Substitutions in a nanobody directed at a Puccinia striiformis protein

The target was a secreted protein of the rust fungus Puccinia striiformis, possibly a single domain of it.

Target sequence: MNFSSFSMMLILGLIHCGATYARFPCNNPAYPGPHQATCSRPMKPSDFDPDFPPKKRERWMKSMSIVAPAKPSGGHLTCEHVSIDGHPSEKDKCCKFPKPLEAGNHDNYFNSILATLCYNA

Starting nanobody (VHH) sequence: QVQLVESGGGLVQAGGSLRLSCGASGTGSNIDVMGWYRQASGKQRELVASIDDDGTTQYADSVKGRFTISRDNAKNTVYLQMNSLKPEDTAVYYCKAYLETDMTLRKYWGQGTQVTVSS

Folding the sequences together gives this model.
């Protein structure tokens, strides 16, 4: 009898339909085309090897951000409680990257470039 | 594709010398910082030397006066001249490069070359 296995699958499906988290749609009609729900924070010293030249680290920290895909939560995408390589996300963006970000990965961009690729969510 | 290829490793007697080379291919432009790291068995990877695009160098204290880093920007190649080698210099040596594009900063590692210094 596989009745209990079928019931468990249905119960889990219904639980996942609950919406307790903020929605993160990248559907602003002023910005046509598909955009990726994206979390970002400024570059930090820990994003570089600790012995790398300090002036280069300082310049890049001032001008760059790290980005990662928003995470699924409760049937929606969110940056709530998202950590990017050990540091909390600070901004929610909708971005059209040359190559979409892969789940579980992060990348960096100059802030001036993000301003051209992204709009604020 | 950017690739870093190390060469020049091998077995050498204590007091001897080796010259490591690391060529970067598939770049385009703007290799900003290049350097050498090493990892001895059972230890964490550590900086040995680095050189940026204007020639500013940095050395680990343990190699100062014995190792010299240099670069040829036209070839996107970095060199490490290792003199007065000691057994504690035995490690896998890795080339690393930061490449600044007009959009991003990219970090690349080579596959490593073994340096073994016998007593």
């Amino acid at each position: 009898m596989n009745f209990s296995s079928f019931s468990m699958m249905l119960i889990l499906g219904l639980i996942h339909c609950g919406a307790t988290y903020a929605r993160f749609p990248c559907n602003n009609p002023a910005y046509p085309g598909p955009h990726q729900a994206t979390c970002s924070r400024p570059m930090k010293p820990s994003d570089f090897d600790p012995d790398f030249p300090p002036k280069k680290r300082e310049r890049w920290m001032k001008s760059m951000s790290i980005v990662a895909p928003a995470k699924p939560s409760g049937g929606h995408l969110t940056c709530e409680h998202v950590s990017i390589d050990g540091h909390p996300s600070e901004k929610d963006k909708c971005c059209k990257f040359p190559k979409p970000l892969e789940a579980g990965n992060h990348d960096n961009y100059f802030n001036s470039i993000l301003a051209t690729l992204c709009y604020n969510a | 594709q950017v690739q870093l290829v190390e060469s020049g490793g091998g077995l050498v007697q204590a007091g001897g010398s080796l010259r490591l080379s690391c060529g970067a291919s598939g770049t385009g432009s703007n290799i900003d910082v290049m350097g050498w790291y090493r990892q001895a068995s059972g230890k964490q990877r550590e900086l040995v030397a680095s050189i940026d695009d204007d020639g500013t160098t940095q050395y680990a204290d343990s190699v100062k006066g014995r190792f010299t880093i240099s670069r040829d920007n036209a070839k996107n190649t970095v060199y490490l001249q290792m003199n007065s080698l000691k057994p504690e210099d035995t490690a896998v040596y890795y080339c690393k490069a930061y490449l600044e594009t007009d959009m991003t900063l990219r970090k690349y590692w080579g596959q490593g070359t073994q340096v073994t210094v016998s007593s």

The site on the target comprised a loop from Asp49 to Pro53, a helical face bearing Lys56, Arg59 and Trp60, strand residues Met64 and Asp107 to Phe110, and Pro98, Ile113 and Leu117. Both chains are numbered sequentially, without an antibody numbering scheme. All structures and outcomes here were computed, and none was tested by experiment. Each mutant was made from, and compared with, the best design so far, called the incumbent.

The first mutant had valine in place of Tyr98, in CDR3, and its predicted binding was stronger. Both side chains packed against the target's Phe52. With valine, the nanobody's Val33 and Ser50 also engaged target Asp51, and its Leu47 reached Pro50. The smaller side chain may have let the target loop settle closer. Val98 was kept.

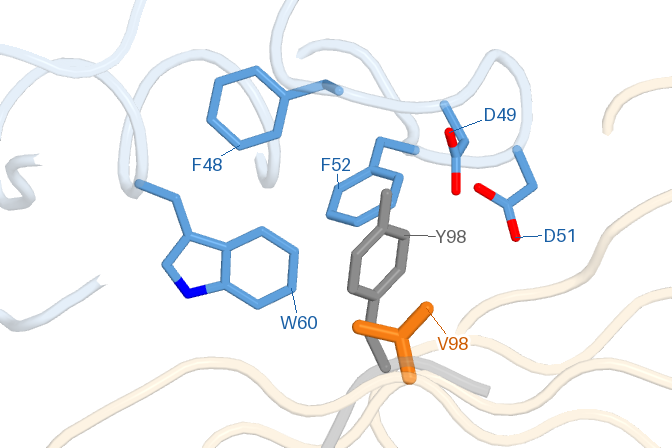
Valine in place of Tyr98 near target Asp49, Asp51, Phe52 and Trp60, with the old side chain gray, the new one orange and target residues blue. Each close-up shows one of several predicted models, with close polar atoms joined by dashes; the text goes by what most predictions agree on, which may be fewer bonds.

Serine in place of Leu105, also in CDR3, scored below the incumbent. Leucine had packed on the target's Trp60 and Met64 while its backbone hydrogen-bonded to Asn108. Serine kept the backbone bond and added a bond of its own to Asn108, but lost Met64, and nanobody Asp32 and Glu100 lost contacts with Trp60. The new polar contact apparently did not make up for these losses, and leucine stayed.

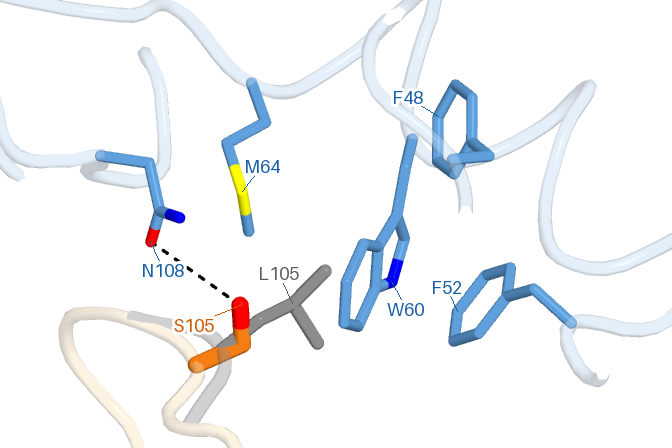
Serine in place of Leu105, with target Phe52, Trp60, Met64 and Asn108.

Glutamine in place of Asp32, in CDR1, improved predicted binding. Aspartate had formed a salt bridge with the target's Lys56 and packed on Trp60; glutamine retained only the packing. Nanobody Val33 gained target Phe52, and Thr56 and Gln58 gained Pro53, although Glu100 lost its bonds to Arg59 and Trp60. A neutral amide may be easier than a carboxylate to bury beside a tryptophan. This mutant became the incumbent.

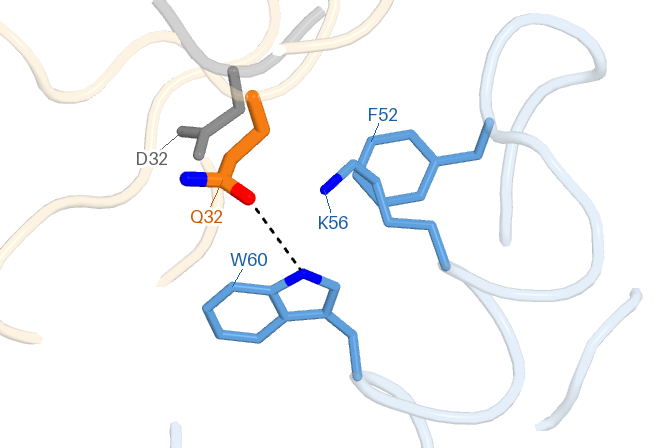
Glutamine in place of Asp32, with target Phe52, Lys56 and Trp60.

With glycine in place of Leu105, predicted binding was far weaker. Leucine by now lay against the target's Phe52, Trp60 and Met64. The mutant had no reliably modelled position on the target, so its contacts could not be compared, and it was discarded.

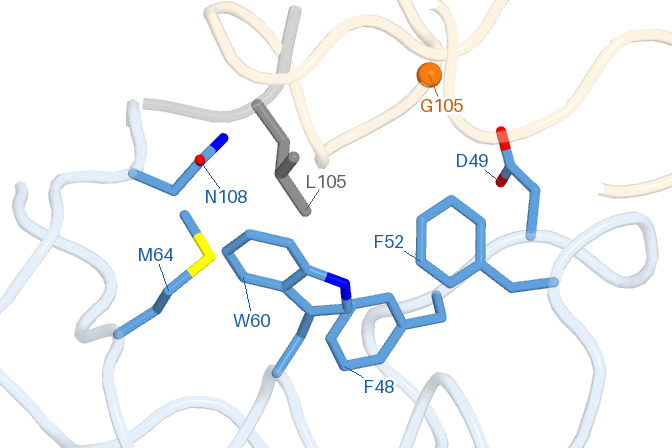
Glycine in place of Leu105, overlaid on the earlier design's pose, with target Phe52, Trp60, Met64 and Asn108.

Methionine in place of Leu105 left predicted binding essentially unchanged. It preserved the packing on the target's Trp60 and Met64 and the backbone bond to Asn108, though not the contact with Phe52. Nanobody Glu100 regained its salt bridge to Arg59, while Thr56 and Gln58 left Pro53. One medium-sized nonpolar side chain seemed to serve as well as another, and the incumbent stood.

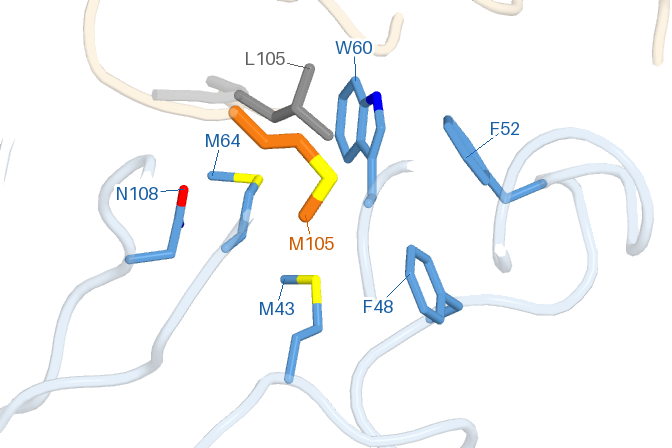
Methionine in place of Leu105, with target Phe52, Trp60, Met64 and Asn108.

The next mutant combined glutamate in place of Asp102 with glycine in place of Leu105, both in CDR3, and it scored above the incumbent. Either acid at 102 only grazed the target's Phe110 and Ile113. Glycine gave up leucine's packing but made backbone hydrogen bonds with target Asn108, including one between the two main chains. Nanobody Val98 now reached Trp60, Gln32 packed on Lys56, and Glu100 paired with Arg59. Glycine's flexibility may have helped the chains meet, but the contacts do not explain why it fared so differently alongside Glu102 and Asp102. Both substitutions were carried forward.

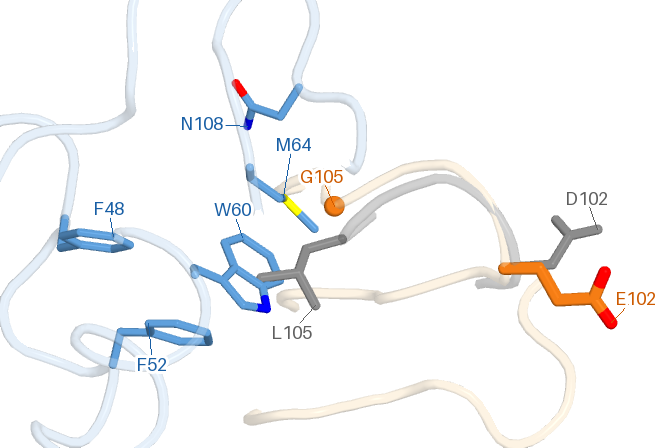
Glycine in place of Leu105 in the mutant also carrying Glu102, with target Phe52, Trp60, Met64 and Asn108.

Lysine in place of Gln58, in CDR2, made no appreciable difference to predicted binding. Glutamine had hydrogen-bonded to the backbone of target Pro50 and Asp51. Lysine kept only the Pro50 bond and brought its positive charge near the target's Arg57. A new bond from the nanobody's framework Tyr37 to Asp51 may have offset these drawbacks. Glutamine was retained.

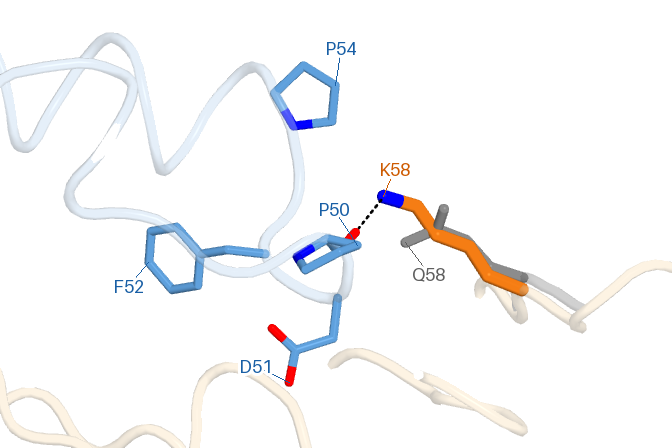
Lysine in place of Gln58, with target Pro50, Asp51, Phe52 and Pro54.

Aspartate in place of Gln32, a reversion, was computed to be strongly unfavorable. Glutamine's hydrogen bond to the target's Lys56 became a salt bridge, but nanobody Val33 shifted from Phe52 to Pro53, and Asp52 lost Pro53. The amide had now outscored the acid in two backgrounds, which suggested that the charge pair did not repay the cost of shedding water or disturbing nearby packing. Gln32 remained.

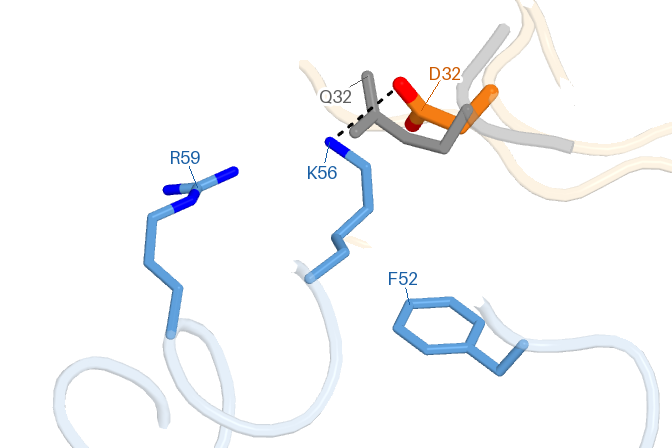
Aspartate in place of Gln32, with target Phe52, Lys56 and Arg59.

A mutant with serine in place of Arg106, in CDR3, scored level with the incumbent and was not adopted. Arginine had packed and formed a salt bridge with the target's Asp107, whereas serine merely brushed Trp60. Nanobody Gln32 gained a hydrogen bond to Arg59. The lost ion pair seemed to contribute little, or to be easily compensated.

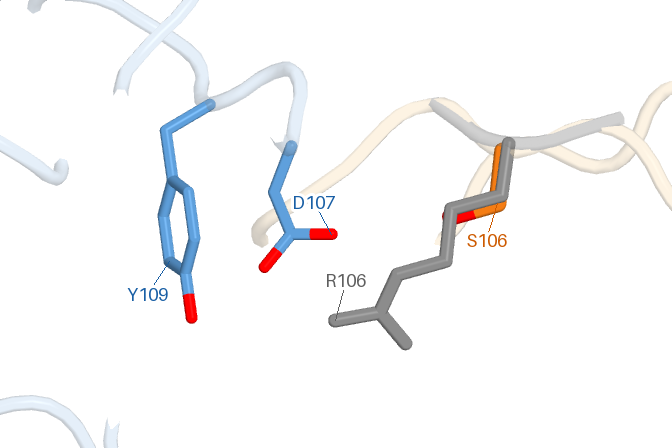
Serine in place of Arg106, with target Asp107 and Tyr109.

Tyrosine in place of both Gln58 and Gly105 greatly reduced predicted binding. Tyr58 lost the backbone bonds to the target's Pro50 and Asp51 and found no lasting partner. Tyr105 packed on target Met43, Phe48, Trp60, Met64 and Asn108, but lacked glycine's backbone bonds. This mutant alone could not apportion the loss between the two, and neither was kept.

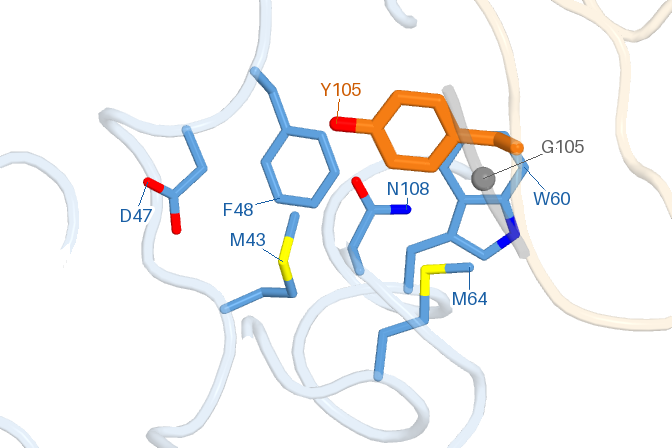
Tyrosine in place of Gly105, with target Met43, Phe48, Trp60, Met64 and Asn108.

Tyrosine in place of Asp53, in CDR2, together with tyrosine in place of Val98, gave weaker predicted binding. Tyr53 gave up the salt bridge to the target's Lys56 and made no stable contact. Tyr98 matched valine's packing on Phe52 and Trp60 and added hydrogen bonds to Asp49 and Asp51. The result agreed with the earlier preference for valine, but the missing salt bridge could equally have been responsible. The incumbent stood.

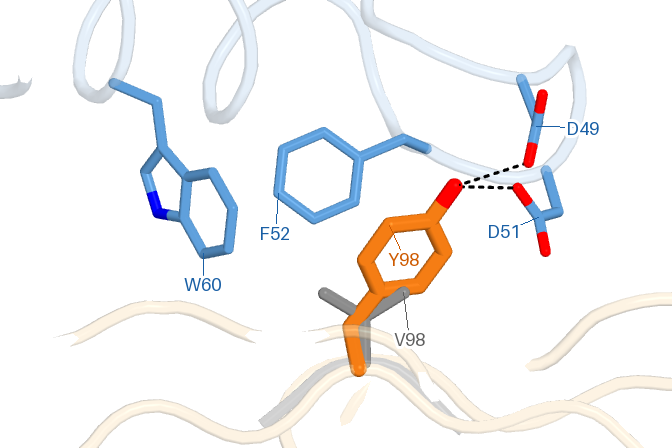
Tyrosine in place of Val98, with target Asp49, Asp51, Phe52 and Trp60.

Tryptophan in place of Asp52, in CDR2, scored far below the incumbent and was dropped. The aspartate had rested against the target's Pro53. No dependable arrangement of the mutant complex emerged; a plausible inference is that the large indole ring had no room beside the target loop.

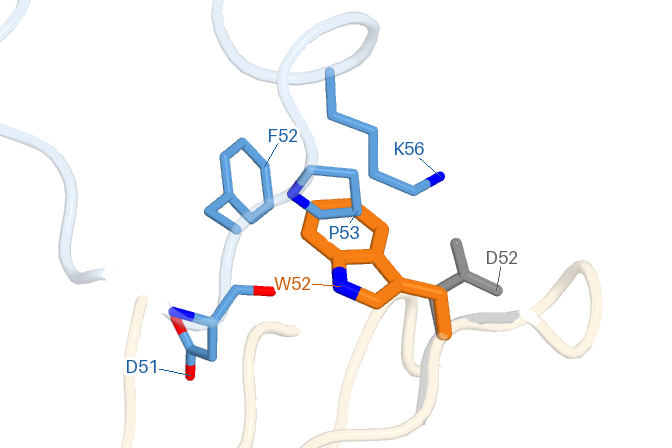
Tryptophan in place of Asp52, overlaid on the earlier design's pose, with target Asp51, Phe52, Pro53 and Lys56.

With alanine in place of Glu102, predicted binding was about the same. Like glutamate, alanine made only glancing contact with the target's Phe110 and Ile113. The earlier gain from the double substitution therefore did not seem to require glutamate's charge or length, though Glu102 stayed.

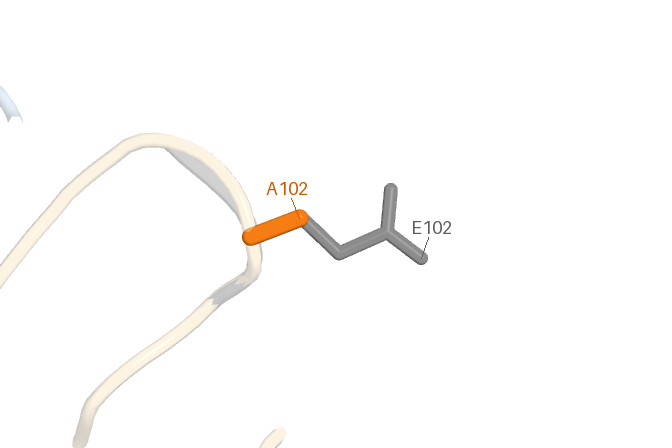
Alanine in place of Glu102, with no target residue near enough to be drawn.

Tryptophan in place of Val33, in CDR1, was computed to be highly unfavorable. Valine had fitted against the target's Asp51 and Phe52, whereas tryptophan lay on Pro53 and Lys56. Nanobody Gln32 lost its hydrogen bond to Lys56, and Leu47 and Ser50 lost their packing on Pro50 and Asp51. The bulky ring probably displaced the target loop, and valine was retained.

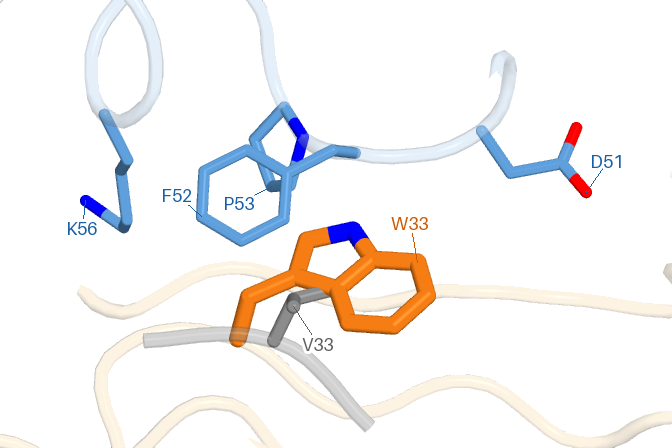
Tryptophan in place of Val33, with target Asp51, Phe52, Pro53 and Lys56.

Tyrosine in place of Glu102 left predicted binding much as it was. The ring packed on the target's Ile113, which glutamate had hardly reached, but brought no evident benefit. The position appeared to lie at a tolerant edge of the interface, and the incumbent was unchanged.

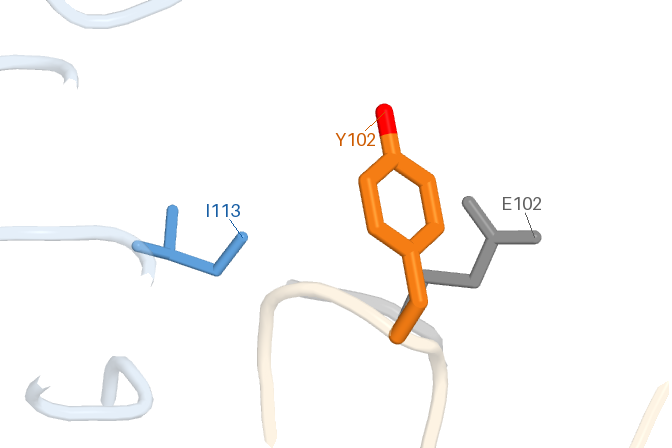
Tyrosine in place of Glu102, with target Ile113.

Tyrosine in place of Gly105, on its own, scored below the incumbent and was not kept. It packed on the target's Met43, Phe52, Trp60, Met64 and Asn108, but glycine's backbone bonds to Asn108 disappeared, as did nanobody Val33's contact with Phe52 and Thr104's with Tyr109. More packing apparently could not replace the close backbone fit. The loss was smaller than with both Tyr58 and Tyr105, implying that Tyr58 had carried a cost of its own.

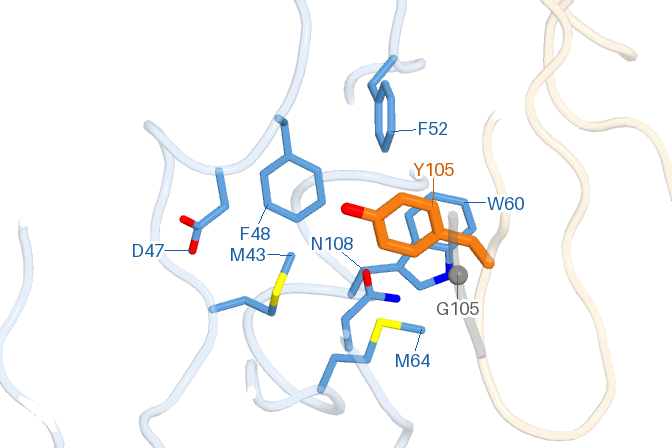
Tyrosine in place of Gly105, with target Met43, Phe52, Trp60, Met64 and Asn108.

The best design overall thus carried Gln32, Val98, Glu102 and Gly105. It scored far above the starting nanobody, and its interface was predicted with confidence.

Final sequence: QVQLVESGGGLVQAGGSLRLSCGASGTGSNIQVMGWYRQASGKQRELVASIDDDGTTQYADSVKGRFTISRDNAKNTVYLQMNSLKPEDTAVYYCKAVLETEMTGRKYWGQGTQVTVSS

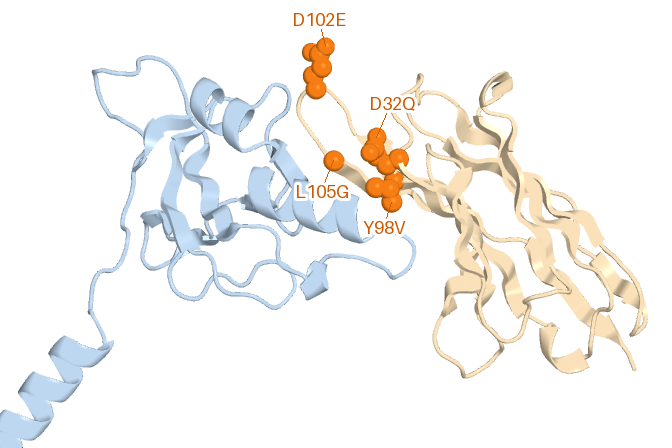
The whole final complex, with the target pale blue, the nanobody pale orange and the side chains that differ from the start as orange spheres.

Against this target, the predictions favored compact side chains facing the Asp49 to Pro53 loop and Trp60: valine at nanobody positions 33 and 98, and aspartate over tryptophan at 52. Position 58 suited a hydrogen-bond donor, glutamine or lysine, for that loop's backbone. Opposite target Lys56, neutral Gln32 was preferred to aspartate, with Asp53 supplying a salt bridge. At 105, leucine and methionine were comparable, and glycine bonded to the backbone of target Asn108 did better, provided Asp102 had been replaced.

Other nanobody contacts were never varied, so their worth was untested: Lys96 and Lys107 with target Asp49, Glu100 with Arg59 and Trp60, and Met103 with Pro98, Tyr109, Phe110 and Ile113. Position 102 accepted glutamate, alanine or tyrosine, and 106 accepted serine. The predictions argued against aspartate at 32, serine at 105, and large aromatic rings at 33, 52, 98, 105 and probably 58, even where these added contacts.